The target is a thiamine-binding protein domain-containing protein: MVLLEFSMSPLGKSESVGKYVARSLDIVDKSGVAYRLNPMGTVLEGEWHDVMAVVEQCYARMKKDCNRISCSIKIDYRKGHSGRLSSKVQSVERRLKRSVRT

The starting binder is a nanobody: QVQLQESGGGLVQPGGSLRLSCAASGTFSNILRIGWYRQAPGKERELVASIISSGSAKYAESVEGRFTISRDNVKNTLYLQMNSLKPEDTAMYYCRDFISDSWGQGTQVTVSS

Predicted starting complex, target first:
Amino acid sequence: MVLLEFSMSPLGKSESVGKYVARSLDIVDKSGVAYRLNPMGTVLEGEWHDVMAVVEQCYARMKKDCNRISCSIKIDYRKGHSGRLSSKVQSVERRLKRSVRT
Amino acid sequence: QVQLQESGGGLVQPGGSLRLSCAASGTFSNILRIGWYRQAPGKERELVASIISSGSAKYAESVEGRFTISRDNVKNTLYLQMNSLKPEDTAMYYCRDFISDSWGQGTQVTVSS
């Protein structure tokens, strides 16, 4: 299991960026891969092949009508761990002894 | 652009088995998530099972342990192996590509003594 955070957007589509991002988020949601949305991107949790396939499908759809695409990807692997979308927040809250806004 | 066609439905006795197939035209390797839905008369269509390109599968609670979903990317075919069939499994079964929202026309499964 890995965490993959990615942000993908077209370049040169200033008025329409929201529509392209929404299409990618629809793909993420329909993929069946565990995910969390945040203001700067999307975090996936799954096996390497699964999370990479989601990113690939987002790219393939955007490529159909966008000439330039910017995508950043960050991957965090920790052997023998799963359910990390929530447990990272819970670990911080336990150490701080209070809730944090997510 | 993906066309889906189901086959393998029929009449079977309780406790019996059937294997459904869904053939895809076009490029099956581009299908990230594909699955089976069913709809009994007078009821809403419900998800039965889905599988993603890596082979990871999810099942409805009502069929877990009895049904097995699989995909063959070489033959461009999705399968549903249905064992220990019950009368409540009687429904029209549909194949769906989740990303494109494409559906097949369905294949009827009837479980009756």

The site is mostly helical, with the target's I27, K30 and S31 on one stretch and D50, A53, V54 and Q57 on another. Numbering runs sequentially along each chain and follows no antibody scheme. Every structure and binding change here is computed, not measured. Each mutant is made from, and compared with, the baseline, the best design so far.

## Mutant 1: N30Q and I52L

The binder's N30, in CDR1, makes a backbone hydrogen bond to target Q57, while I52, in CDR2, rests against target D50. Is a mutant with N30Q and I52L predicted to bind at least as well as the baseline?

Yes, and it surpasses it, so both swaps carry forward. Both contacts persist, and binder L32 now reaches D50, though binder I99 leaves target I27. Leucine's shape may fit better, but neither swap is tested alone.

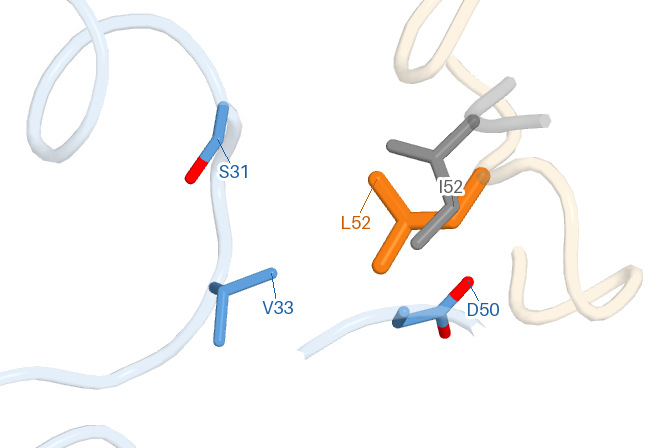
I52L near target S31, V33 and D50, with the old side chain gray, the new one orange and target residues blue. In every panel, a dashed line is a polar contact in that particular model; the text counts only contacts that most of the models share.

## Mutant 2: L52Y, S54L and F98L

Binder L52 leans on target D50, and S54 hydrogen-bonds to D50 and touches target E47. F98, in CDR3, grazes target K30. With L52Y, S54L and F98L, would predicted binding be poorer?

Yes, much poorer, and no reliable complex emerges. Removing the serine hydroxyl beside an acidic residue could contribute, as could tyrosine's bulk.

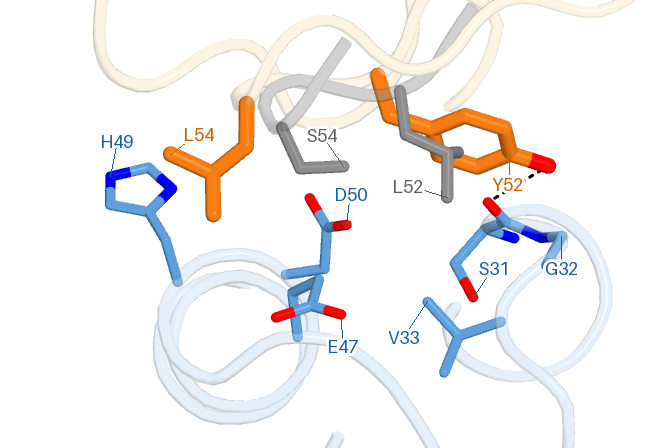
L52Y and S54L near target E47, H49 and D50.

## Mutant 3: L32K

Binder L32, in CDR1, lies against target S31, D50 and V54. How does predicted affinity compare with L32K as the only swap?

It is far lower, and the binder's placement becomes uncertain. Even with D50 nearby, a charged side chain probably suits this partly nonpolar patch poorly.

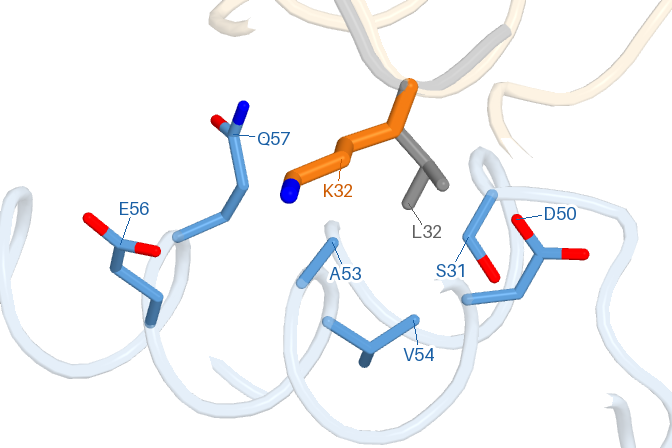
L32K laid onto the baseline pose, near target S31, D50 and V54.

## Mutant 4: L32I and F98Y

Binder L32 touches target S31, D50 and V54, and F98 skims target K30. Does a mutant with L32I and F98Y meet the baseline's predicted binding?

Yes, it roughly matches it, and the baseline stays. I32 contacts target S31, A53, V54 and Q57, while Y98 remains peripheral. Binder S53 gains a backbone hydrogen bond to D50 and binder R33 loses its bond to K30, changes that may offset each other.

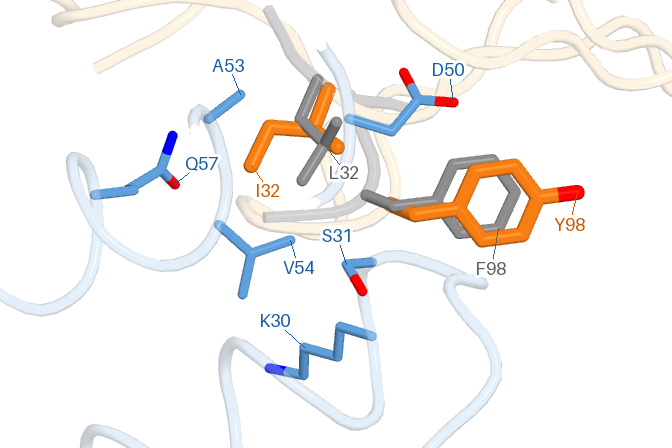
L32I and F98Y near target K30, S31, V54 and Q57.

## Mutant 5: S56R

Binder S56, in CDR2, has no consistent contact with the target. Would S56R weaken predicted binding?

No, it is about as good as before, and the swap is not kept. The arginine only brushes target M1, G46, E47 and D50, apparently too loosely to profit from the acidic surface.

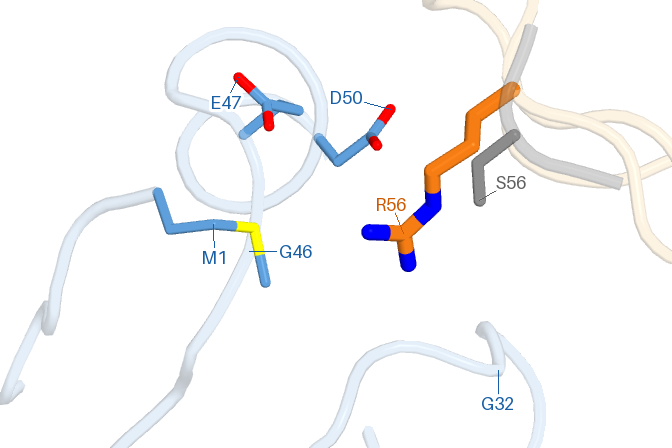
S56R near target M1, G46, E47 and D50.

## Mutant 6: L32V, L52R and S54R

Binder L32, L52 and S54 all touch target D50, with S54 supplying hydrogen bonding. What happens to predicted affinity with L32V, L52R and S54R?

It drops steeply. R52 forms a salt bridge with D50, but R54 sits against target H49 without bonding to D50, and V32 does not reach target V54. Binder R33 also loses its bond to target K30. The new charge pairing seems unable to cover these losses.

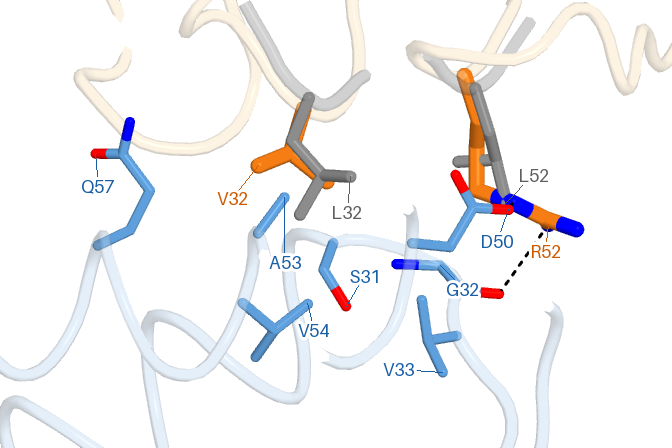
L32V and L52R near target S31, D50, A53 and V54.

## Mutant 7: L52I and S54T

Binder L52 rests on target D50, and S54 hydrogen-bonds to it. Do L52I and S54T together keep predicted binding at least at the baseline?

No, they fall far short. I52 only grazes target S31, T54 meets target H49 without bonding to D50, and binder R33 loses its bond to target K30. Two side chains branching close to the backbone may seat this loop poorly.

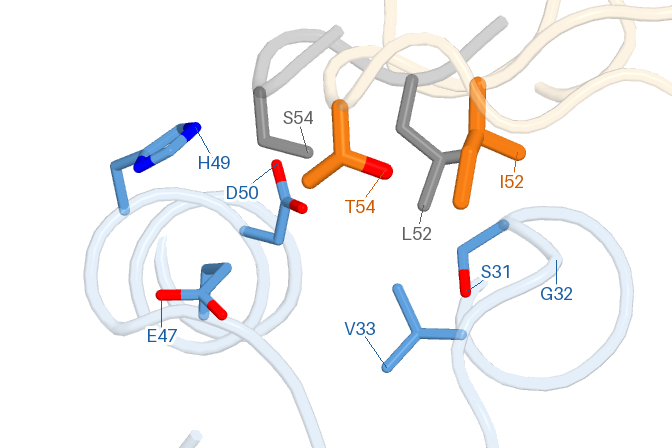
L52I and S54T near target S31, H49 and D50.

## Mutant 8: I99T

Binder I99, in CDR3, sits against target K30 and S31. Suppose it carries I99T: is the binder predicted to be poorer?

Yes, by a wide margin, with no dependable binding geometry. In this setting, the smaller, more polar threonine probably gives up useful nonpolar contact.

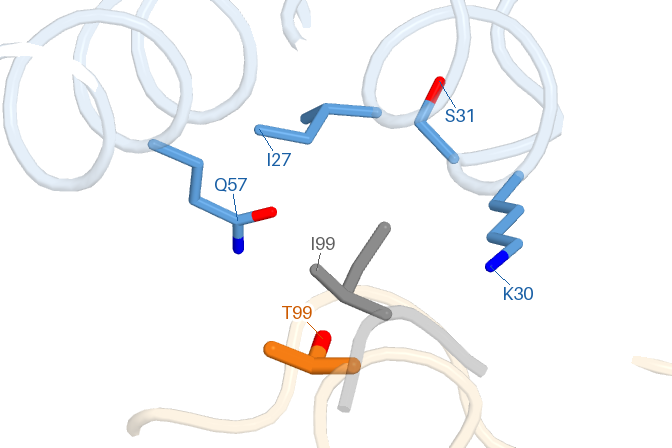
I99T near target I27, K30 and S31.

## Mutant 9: S54T

Binder S54 touches target E47 and hydrogen-bonds to target D50. If only S54T separates the mutant from the baseline, how does predicted affinity compare?

It is higher, and S54T joins the baseline. T54 bonds to D50 while contacting target H49, and binder S56 gains a bond to D50. Binder L32 trades D50 for target Q57, whose bond to binder Q30 disappears. Threonine plausibly helps by keeping a hydroxyl and adding a methyl group. The comparison also implicates L52I in mutant 7's decline, at least alongside T54.

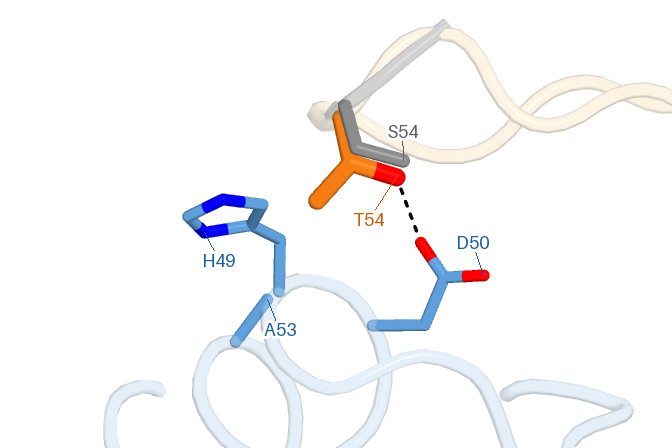
S54T near target H49, D50 and A53, with the old binder laid onto the new pose.

## Mutant 10: L32I

Binder L32 now contacts target S31, A53, V54 and Q57. Does L32I alone clear the bar set by the baseline's predicted binding?

No, it misses badly. I32 loses S31, and hydrogen bonds from binder R33, S56 and K58 vanish, though others form. Isoleucine's shape may shift the neighboring residues, a cost not evident in mutant 4's different background.

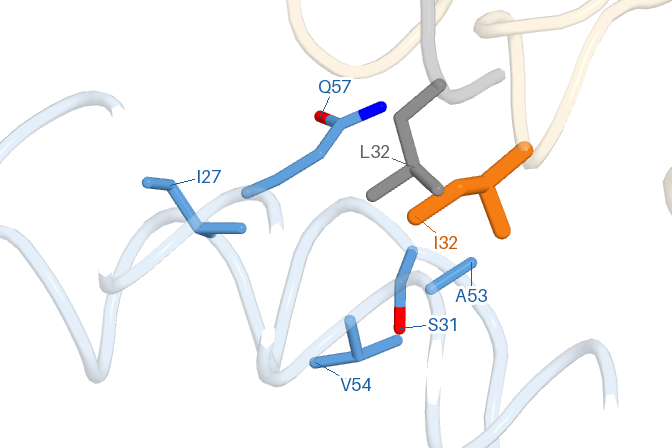
L32I near target S31, A53, V54 and Q57.

## Mutant 11: F98Y

Binder F98 makes only glancing contact with target K30. Would F98Y make this a poorer binder in the prediction?

Yes, a far poorer one, which cannot be placed with confidence. The contacts do not explain so large an effect from one hydroxyl, especially as mutant 4 tolerates it.

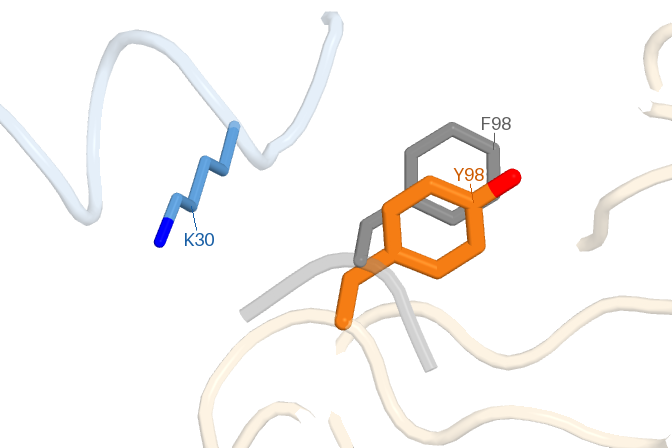
F98Y beside target K30.

## Mutant 12: L32I and R33Y

Binder L32 lies against target S31, A53, V54 and Q57. Its neighbor R33 touches S31 and hydrogen-bonds to the backbone of target K30. Where do L32I and R33Y leave predicted affinity?

Far lower, with the complex poorly defined. L32I is already costly alone on this baseline, so tyrosine's own effect is unknown.

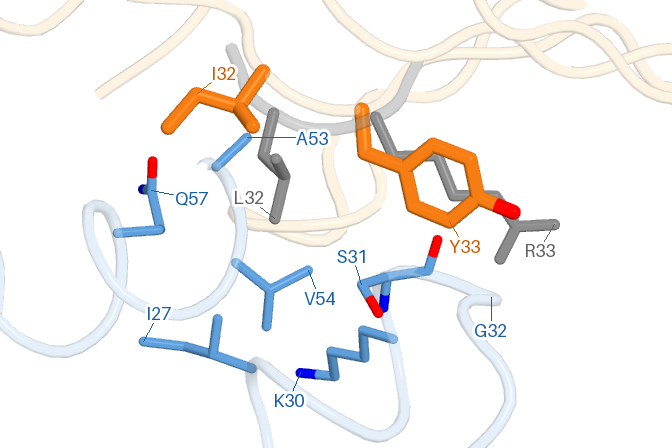
L32I and R33Y laid onto the baseline pose, near target K30, S31 and V54.

## Mutant 13: S56R

Binder S56 now hydrogen-bonds to target D50. With S56R, is predicted binding at least as good as the baseline's?

Yes, it is about level, and serine stays. R56 touches target E47 and forms a salt bridge with D50, probably exchanging one polar interaction for another of similar worth.

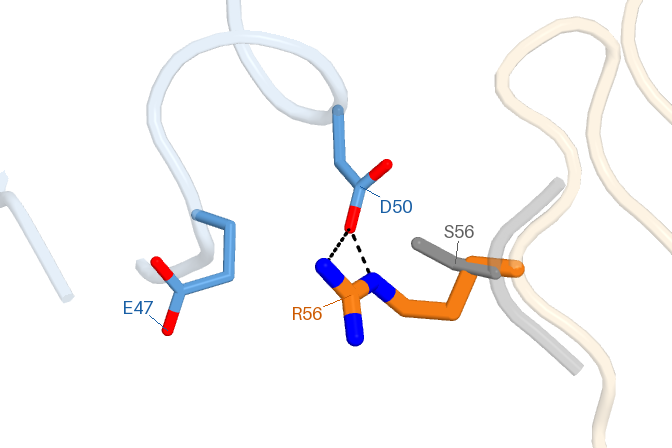
S56R near target E47 and D50.

## Mutant 14: L32S, S56Y and F98Y

Binder L32 covers the patch around target V54, S56 bonds to target D50, and F98 brushes target K30. Would L32S, S56Y and F98Y worsen predicted binding?

Yes, greatly, and no trustworthy arrangement is found. F98Y alone could account for this, though serine at binder position 32 also sacrifices nonpolar surface.

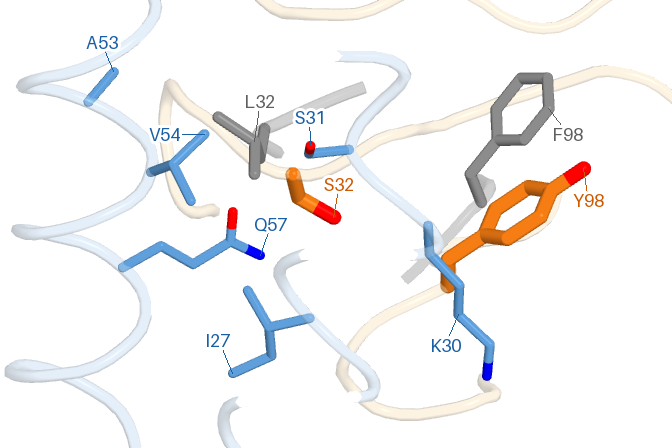
L32S and F98Y near target K30, S31, V54 and Q57.

## Mutant 15: Q30N, R33L and I99T

Binder Q30 grazes target Q57. R33 touches target S31 and bonds to the backbone of target K30, while I99 contacts target I27 and K30, with a backbone hydrogen bond to the latter. Imagine Q30N, R33L and I99T together: how does predicted affinity compare?

It is higher, and all three swaps carry forward. The binder shifts on the target, with N30 making no lasting contact. L33 lies against K30, S31 and Q57, with a backbone hydrogen bond to Q57. T99 also bonds to Q57 and touches target A60. Binder L32 moves from target A53 and V54 toward E56, and binder L47 and S50 engage K30.

The shift may explain why threonine is acceptable here, unlike in mutant 8: it now has a polar partner. No single swap can be credited.

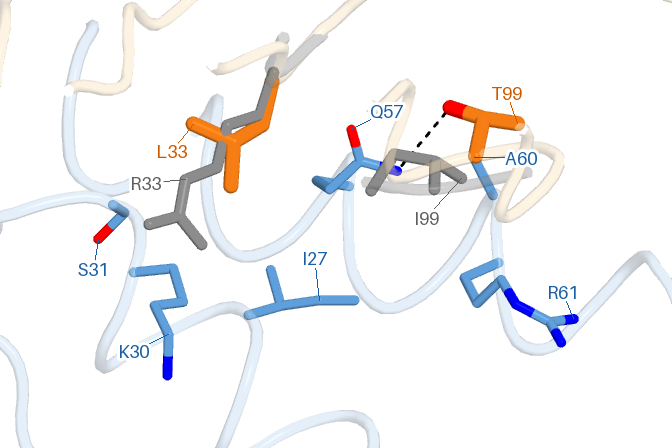
R33L and I99T near target K30, S31, Q57 and A60, with the old binder laid onto the new pose.

## Mutant 16: S50L

Binder S50, in CDR2, hydrogen-bonds to the backbone of target K30. Does the S50L mutant reach the baseline's predicted binding?

No, it falls well below, and its position on the target is unresolved. Leucine has no hydroxyl and probably crowds this close approach.

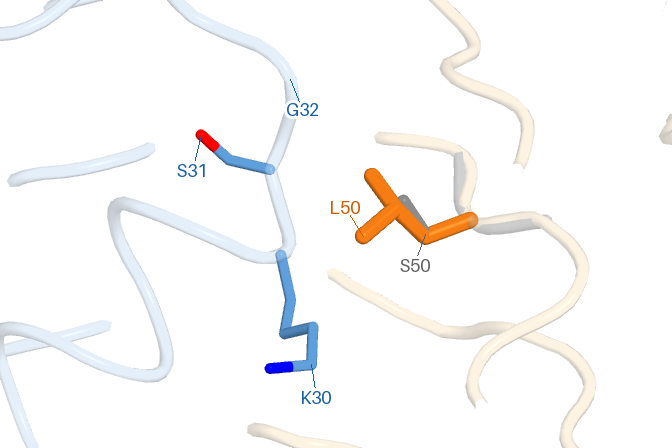
S50L laid onto the baseline pose, near target K30, S31 and G32.

## Mutant 17: S56R

In the shifted pose, binder S56 still bonds to target D50. Would S56R now reduce predicted binding?

No, it is about the same, and the baseline stands. R56 touches target V33 and forms a salt bridge with D50, while binder K58 leaves target S31 and pairs with target D29. Solvent exposure may limit what these charge pairs add.

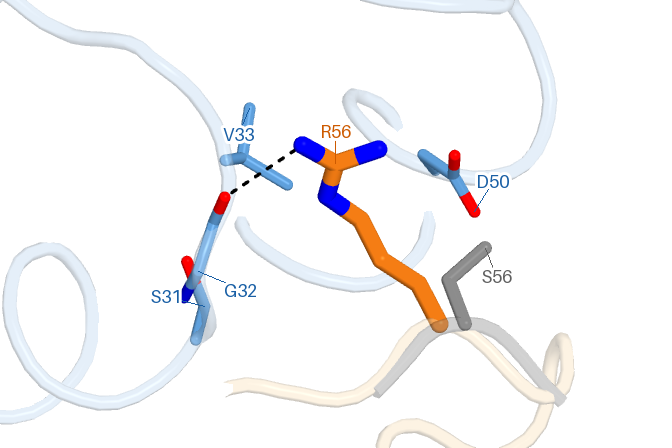
S56R near target V33 and D50.

## Mutant 18: L33N, T54Y and S56K

Binder L33 contacts target K30, S31 and Q57, while T54 and S56 both bond to target D50. How does predicted affinity fare with L33N, T54Y and S56K?

It is much lower, without a convincing complex. Since binder position 56 tolerates arginine, lysine seems a less likely cause than lost nonpolar contact at 33 or added bulk at 54.

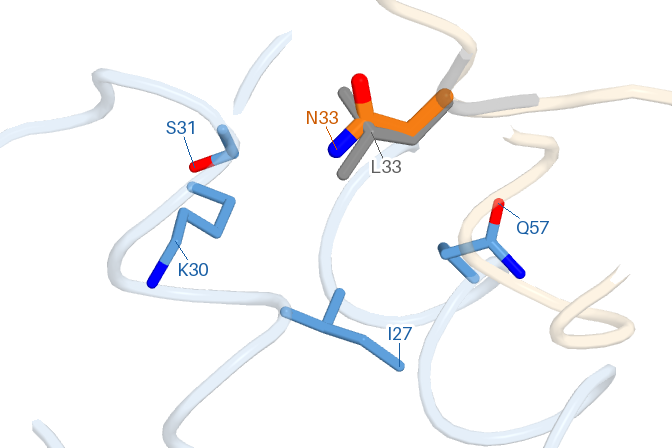
L33N laid onto the baseline pose, near target K30, S31 and Q57.

## Mutant 19: S50I, S53F and F98L

Binder S50 bonds to target K30's backbone, S53 skims target A53, and F98 now rests against K30 and target Q57. Do S50I, S53F and F98L preserve at least the baseline's predicted binding?

No, they fall far short, and the model cannot settle on a placement. Isoleucine at binder position 50 may repeat leucine's problem, though the other swaps could contribute.

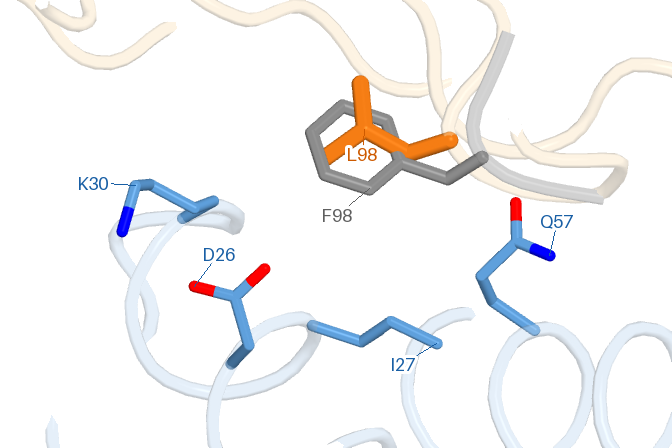
F98L laid onto the baseline pose, near target D26, K30 and Q57.

## What the target wants

The best design is mutant 15, with a confidently modelled interface and far better predicted binding than the start. Its net swaps are R33L, I52L, S54T and I99T.

Its sequence is: QVQLQESGGGLVQPGGSLRLSCAASGTFSNILLIGWYRQAPGKERELVASILSTGSAKYAESVEGRFTISRDNVKNTLYLQMNSLKPEDTAMYYCRDFTSDSWGQGTQVTVSS

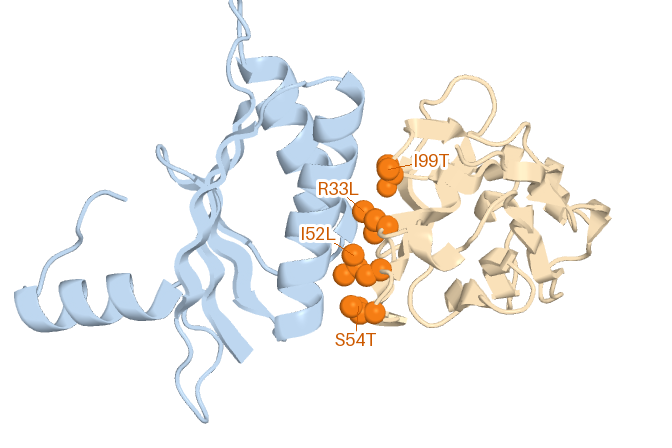
The final complex, with the target pale blue, the binder pale orange and side chains that differ from the start as orange spheres.

The predictions favor nonpolar side chains around target K30, S31 and Q57, supplied by binder L32, L33, F98 and framework L47. Binder L52 adds contact with target D50 and V54.

They also favor small hydroxyl-bearing residues at close polar contacts: binder S50 for the K30 backbone, T54 for D50 and, in the final pose, T99 for Q57. Binder position 56 serves D50 about equally with serine or arginine. At the edge, binder R96 forms a salt bridge with target D26 and K58 bonds to target D29's backbone, though neither position is varied.

The predictions argue against lysine at binder position 32, larger nonpolar residues at 50, and combinations putting bulky residues at 52 and 54. A new salt bridge to D50 does not assure a gain. Even modest swaps such as L32I, F98Y and I99T fare differently in different backgrounds, so each needs judging in the design that will carry it.